Designing a minibinder against the Actinomycetes mini-circle protein

The starting design was a 66-residue minibinder with two helices, set against the mini-circle protein from Actinomycetes. All structures and binding effects described here are model predictions, and experiments might show something different.

Target sequence: MITVEQYLHFTGQALDGMADTVRDLGADRACRTPIPGVSSPYALLTHCLGVIDYWAGELVAGRPAHRDRESEFTAAGPVEPLLARVERTKAALERDVRQADLRAPLRAEPDSTFLGPGIPLDQGAALLHVYEELAQHHGHVDMLRAVIERGTA

Starting binder sequence: MSSEEREEKRKEREELRKQIRPAAAEYLKYARMVADNPGSKELEEKEFEALVKLVILLDKLMKLEG

The binder's second helix supplied most of the interface. Near its beginning, E47 formed a salt bridge with target R150. Binder F48, L51, V52, I56 and L58 lay along a nonpolar surface made of target I35, M143 and V147, and binder D59 hydrogen-bonded to target S39 and H140. The binder's C-terminal tail reached target R67 and R69, while its N-terminus and first helix touched the target loop carrying S112 and L115. Each candidate was compared with the reference, meaning the best design up to that point.

1. K9L/L58Y ranked about level with the starting design and was not kept. In the first helix, L9 reached target L115, where lysine had made no lasting contact. In the second, Y58 retained leucine's contact with target M143 and added H140. The extra packing brought no net benefit, although opposing effects of the two changes could have cancelled.

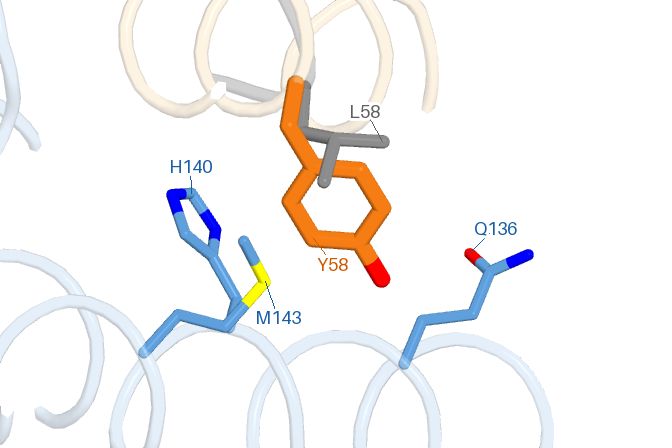
Binder change L58Y near target Q136, H140 and M143, with the old side chain in gray, the new one in orange and target residues in blue. The close-ups each come from a single predicted structure, whose polar contacts are dashed; some don't hold up in repeat predictions, and the text doesn't count them.

2. E44Q/G66S made no appreciable difference in silico, so the starting design remained the reference. Binder position 44, early in the second helix, kept its backbone hydrogen bond to target R150. At the C-terminus, serine traded glycine's backbone bonds to target R67 and R69 for one to target E133. Neither new side chain found a partner of its own.

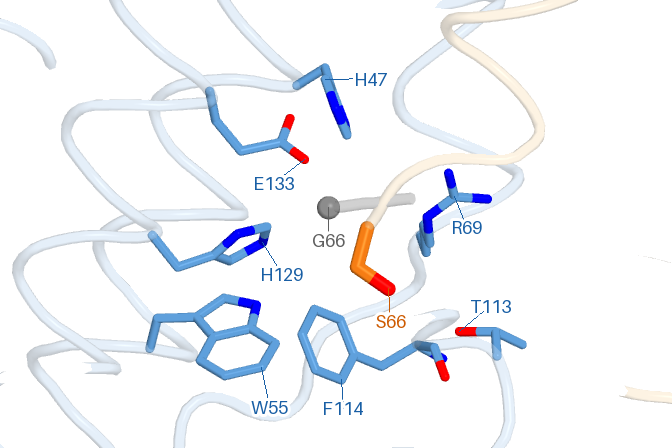
Binder change G66S, with target residues including W55, R69, H129 and E133.

3. G66D outperformed the starting design in silico and became the reference. Glycine had offered target R67 and R69 only its backbone, whereas aspartate formed salt bridges with both and hydrogen-bonded to target W55, T113 and, through its backbone, H129. A carboxylate suits a pair of arginines, and that attraction probably outweighed the repulsion from nearby target E133.

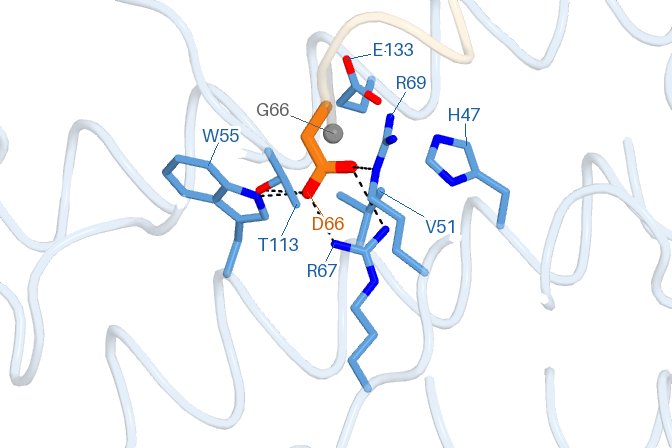
Binder change G66D among target W55, R67, R69, T113 and E133.

4. M1I/L54G ranked worse than the new reference and was dropped. The N-terminal methionine had rested on target S112, while isoleucine only grazed the loop. In the second helix, glycine gave up L54's packing against target M143. Lost packing and glycine's low helix propensity are both plausible causes, but the two changes were not separated.

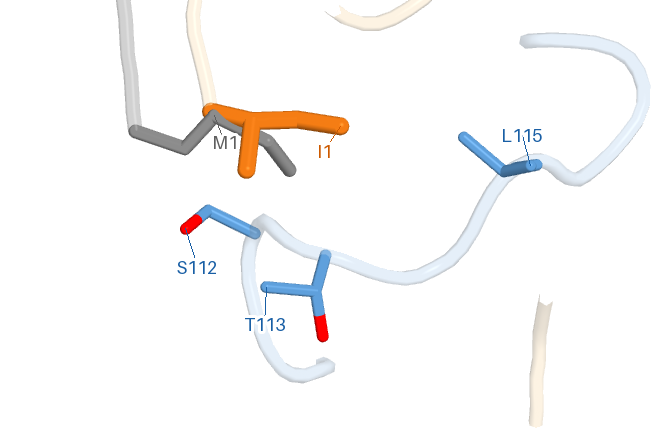
Binder change M1I beside target S112, T113 and L115.

5. For L64E, the predicted effect was strongly negative. This leucine, at the end of the second helix, had only brushed target R69 and L115, and glutamate still brushed L115, so direct contacts explain little. Binder M1, R6 and L51 lost contacts elsewhere, suggesting that the leucine helped hold the binder in position. It was retained.

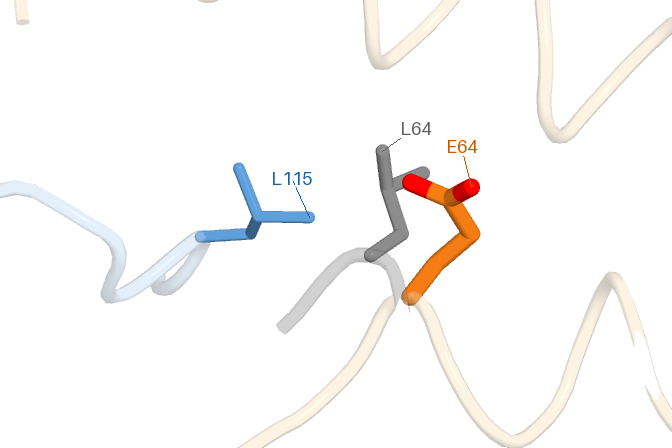
Binder change L64E next to target L115.

6. I56Y underperformed in silico by a wide margin and was discarded. Midway along the second helix, isoleucine had packed against target I35, but tyrosine met target V38 instead. Binder L51 and L54 also came away from target M143. The larger ring may have displaced the helix from its nonpolar seat.

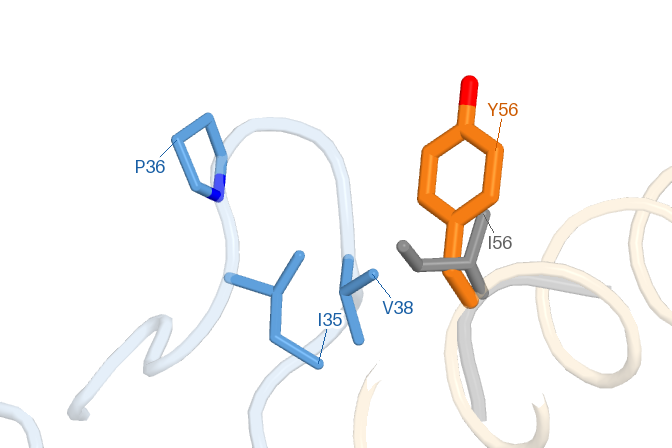
Binder change I56Y with target I35, P36 and V38.

7. E44Q, this time alone, ranked worse, and glutamate stayed. The backbone hydrogen bond to target R150 disappeared, leaving Q44 without a stable partner. Losing a negative charge near that arginine may have mattered. However, the same change had kept the bond in candidate 2, a neutral pairing, so its cost may depend on the rest of the sequence.

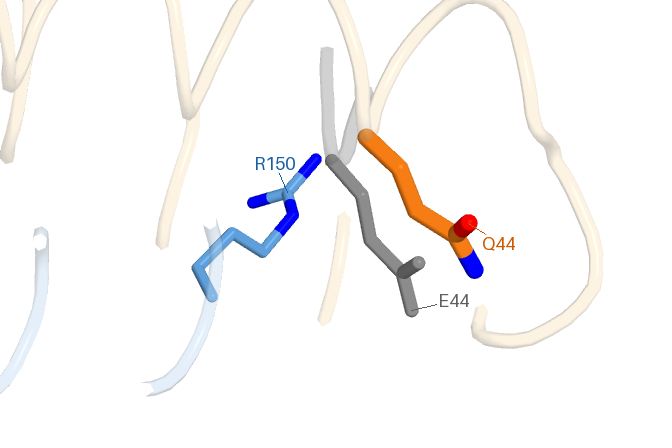
Binder change E44Q and target R150.

8. V52A left the ranking essentially unchanged and was not adopted. Alanine touched target I35 from the second helix just as valine had. A methyl group apparently sufficed at this part of the nonpolar surface.

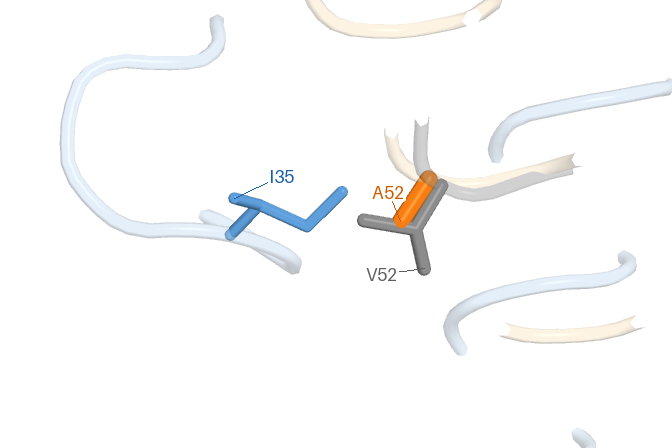
Binder change V52A beside target I35.

9. E44V/E65D/D66W was expected to hurt binding, and the reference stood. V44 preserved the backbone bond to target R150, but the shorter D65 lost glutamate's contacts with target L115. W66 spread across target Y54, W55, R67, R69, D111 and F114 while giving up both salt bridges. Broad aromatic packing may be a poor substitute for charge pairing here, though any of the three changes could have contributed.

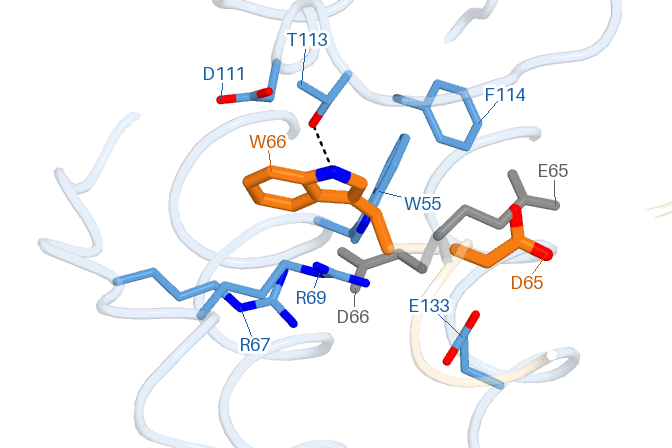
Binder changes D66W and E65D, with target residues including W55, R67, R69 and F114.

10. L58M ranked far worse and was rejected. Leucine in the reference lay against both target H140 and M143, whereas methionine held only M143. Contacts made by binder M1, M62 and E65 were lost as well. The flexible, unbranched side chain may have fitted this spot less snugly, despite being similarly nonpolar.

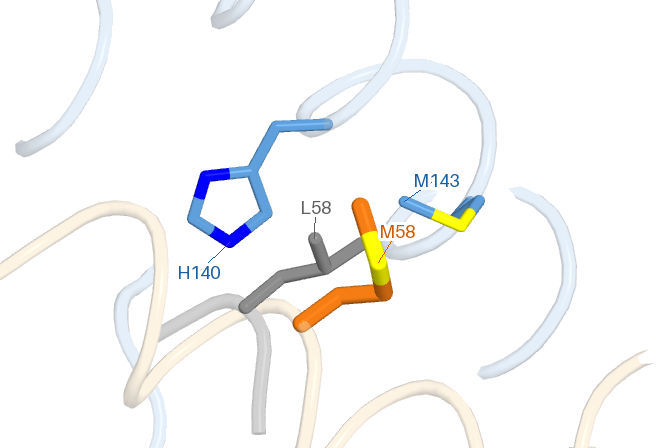
Binder change L58M near target H140 and M143.

11. R13E/F48L had a positive predicted effect, and both changes joined G66D in the reference. In the first helix, E13 settled against target L115, which arginine had scarcely reached. In the second, L48 kept phenylalanine's contact with target V147 but not with R150, and binder V55 gained packing on V147. A smaller residue at 48 may have let the helix sit closer, but neither change was tested alone.

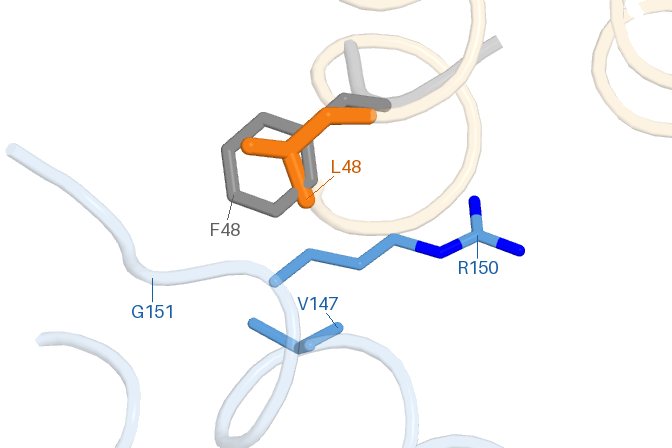
Binder change F48L with target V147, R150 and G151.

12. V55F underperformed the updated reference in silico and was set aside. Valine, in the middle of the second helix, had nestled among target M143, L144 and V147. Phenylalanine kept only L144 of these and reached target H140, while binder L51 lost target M143 and A146. The ring was probably too bulky for a site that valine already filled.

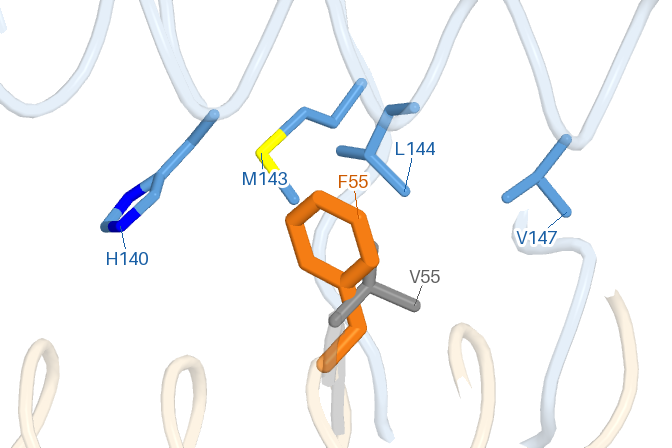
Binder change V55F among target H140, M143, L144 and V147.

13. L58F was expected to hurt binding severely, so leucine stayed. Both side chains contacted target H140 and M143, leaving no obvious local explanation. Farther away, binder M1 and R10 lost their hold on target S112 and L115, which hints at a shifted pose. Size alone is an unlikely cause, since tyrosine had been tolerated here alongside K9L in candidate 1.

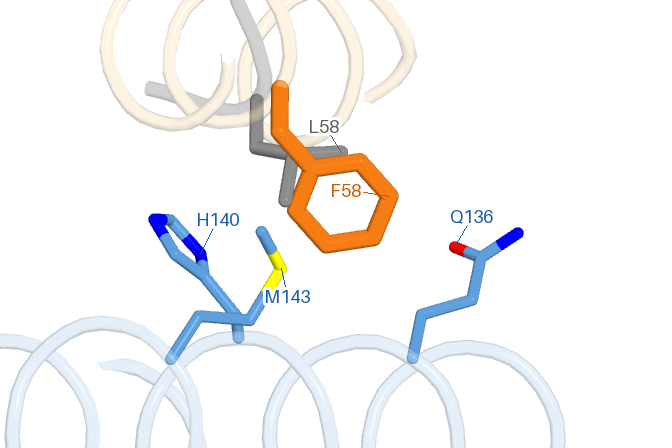
Binder change L58F near target Q136, H140 and M143.

14. P22G/L54T/M62A ranked better, and all three changes were carried forward. Position 22 in the first helix had no persistent target contact before or after, and T54 maintained leucine's packing on target M143. Late in the second helix, A62 kept the backbone bond to target R69 but shed methionine's contacts with target L44, H47, F73, H137 and H140. Binder D66 gained a backbone bond to target W55. Methionine may have been crowding the site, but the contacts do not establish which change helped.

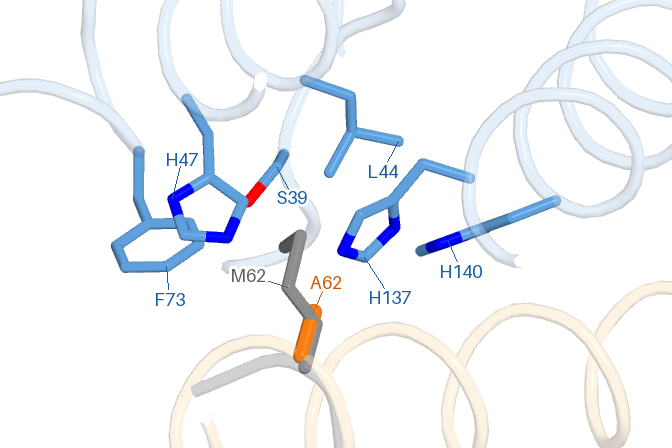
Binder change M62A, with target residues including L44, H47, F73, H137 and H140.

15. The predicted effect of R17Q/D59G/K63H was negative, and the reference held. In the first helix, Q17 lost only a glancing contact with target Q136. In the second, G59 gave up aspartate's hydrogen bonds to target S39 and its packing on V38, while H63 lost lysine's bond to the backbone of target G37. Releasing this target loop is a likely cause, perhaps compounded by placing glycine in a helix.

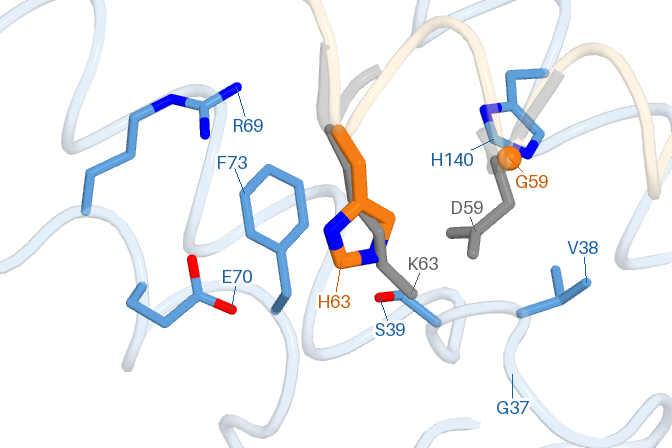
Binder changes K63H and D59G, with target residues including G37, V38, S39 and F73.

16. E47Q/K63S/D66Q ranked far worse and was not kept. Q47 replaced the salt bridge to target R150 with a hydrogen bond, and S63 lost contact with target G37 and F73. Q66 still made hydrogen bonds but could not form salt bridges with target R67 and R69. The combined result fits a preference for charge pairing at both ends of the interface, without showing which loss cost most.

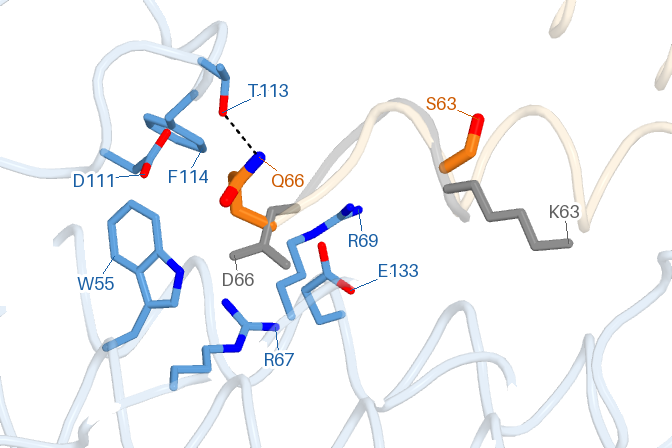
Binder changes D66Q and K63S, with target residues including W55, R67, R69 and T113.

The best design overall was candidate 14, which carried R13E/P22G/F48L/L54T/M62A/G66D. It ranked far better than the starting design, and its interface was predicted with confidence.

Final binder sequence: MSSEEREEKRKEEEELRKQIRGAAAEYLKYARMVADNPGSKELEEKELEALVKTVILLDKLAKLED

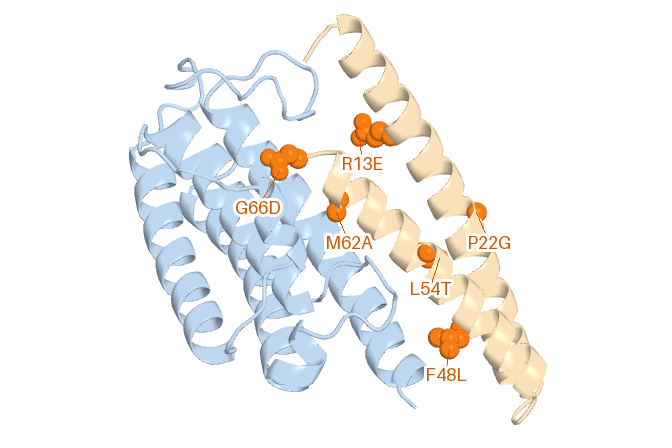
The whole final complex, with the target in pale blue, the binder in pale orange and side chains that differ from the start as orange spheres.

For this target, the predictions favor a helix with a compact nonpolar face and an acidic residue near each end. Binder L51, V55 and L58 cover the target surface from H140 to V147, while I56 and a small residue at 52, valine or alanine, meet target I35. Binder E47 pairs with target R150, and D66 with target R67 and R69, the latter being the only gain traced to a single change. Binder D59 and K63 supply hydrogen bonds to the target loop from G37 to S39, and binder M1, R6 and R10 engage the target loop from S112 to G116.

The predictions also accommodate smaller side chains at binder positions 48, 54 and 62, although these helped only within combinations. They argue against phenylalanine at 55, tyrosine at 56, methionine or phenylalanine at 58, and glutamate at 64. With less certainty, they disfavor glycine at 54 or 59 and loss of the negative charge at 44, 47 or 66. Added bulk should not be assumed to help, since fit and complementary charge appeared to matter more.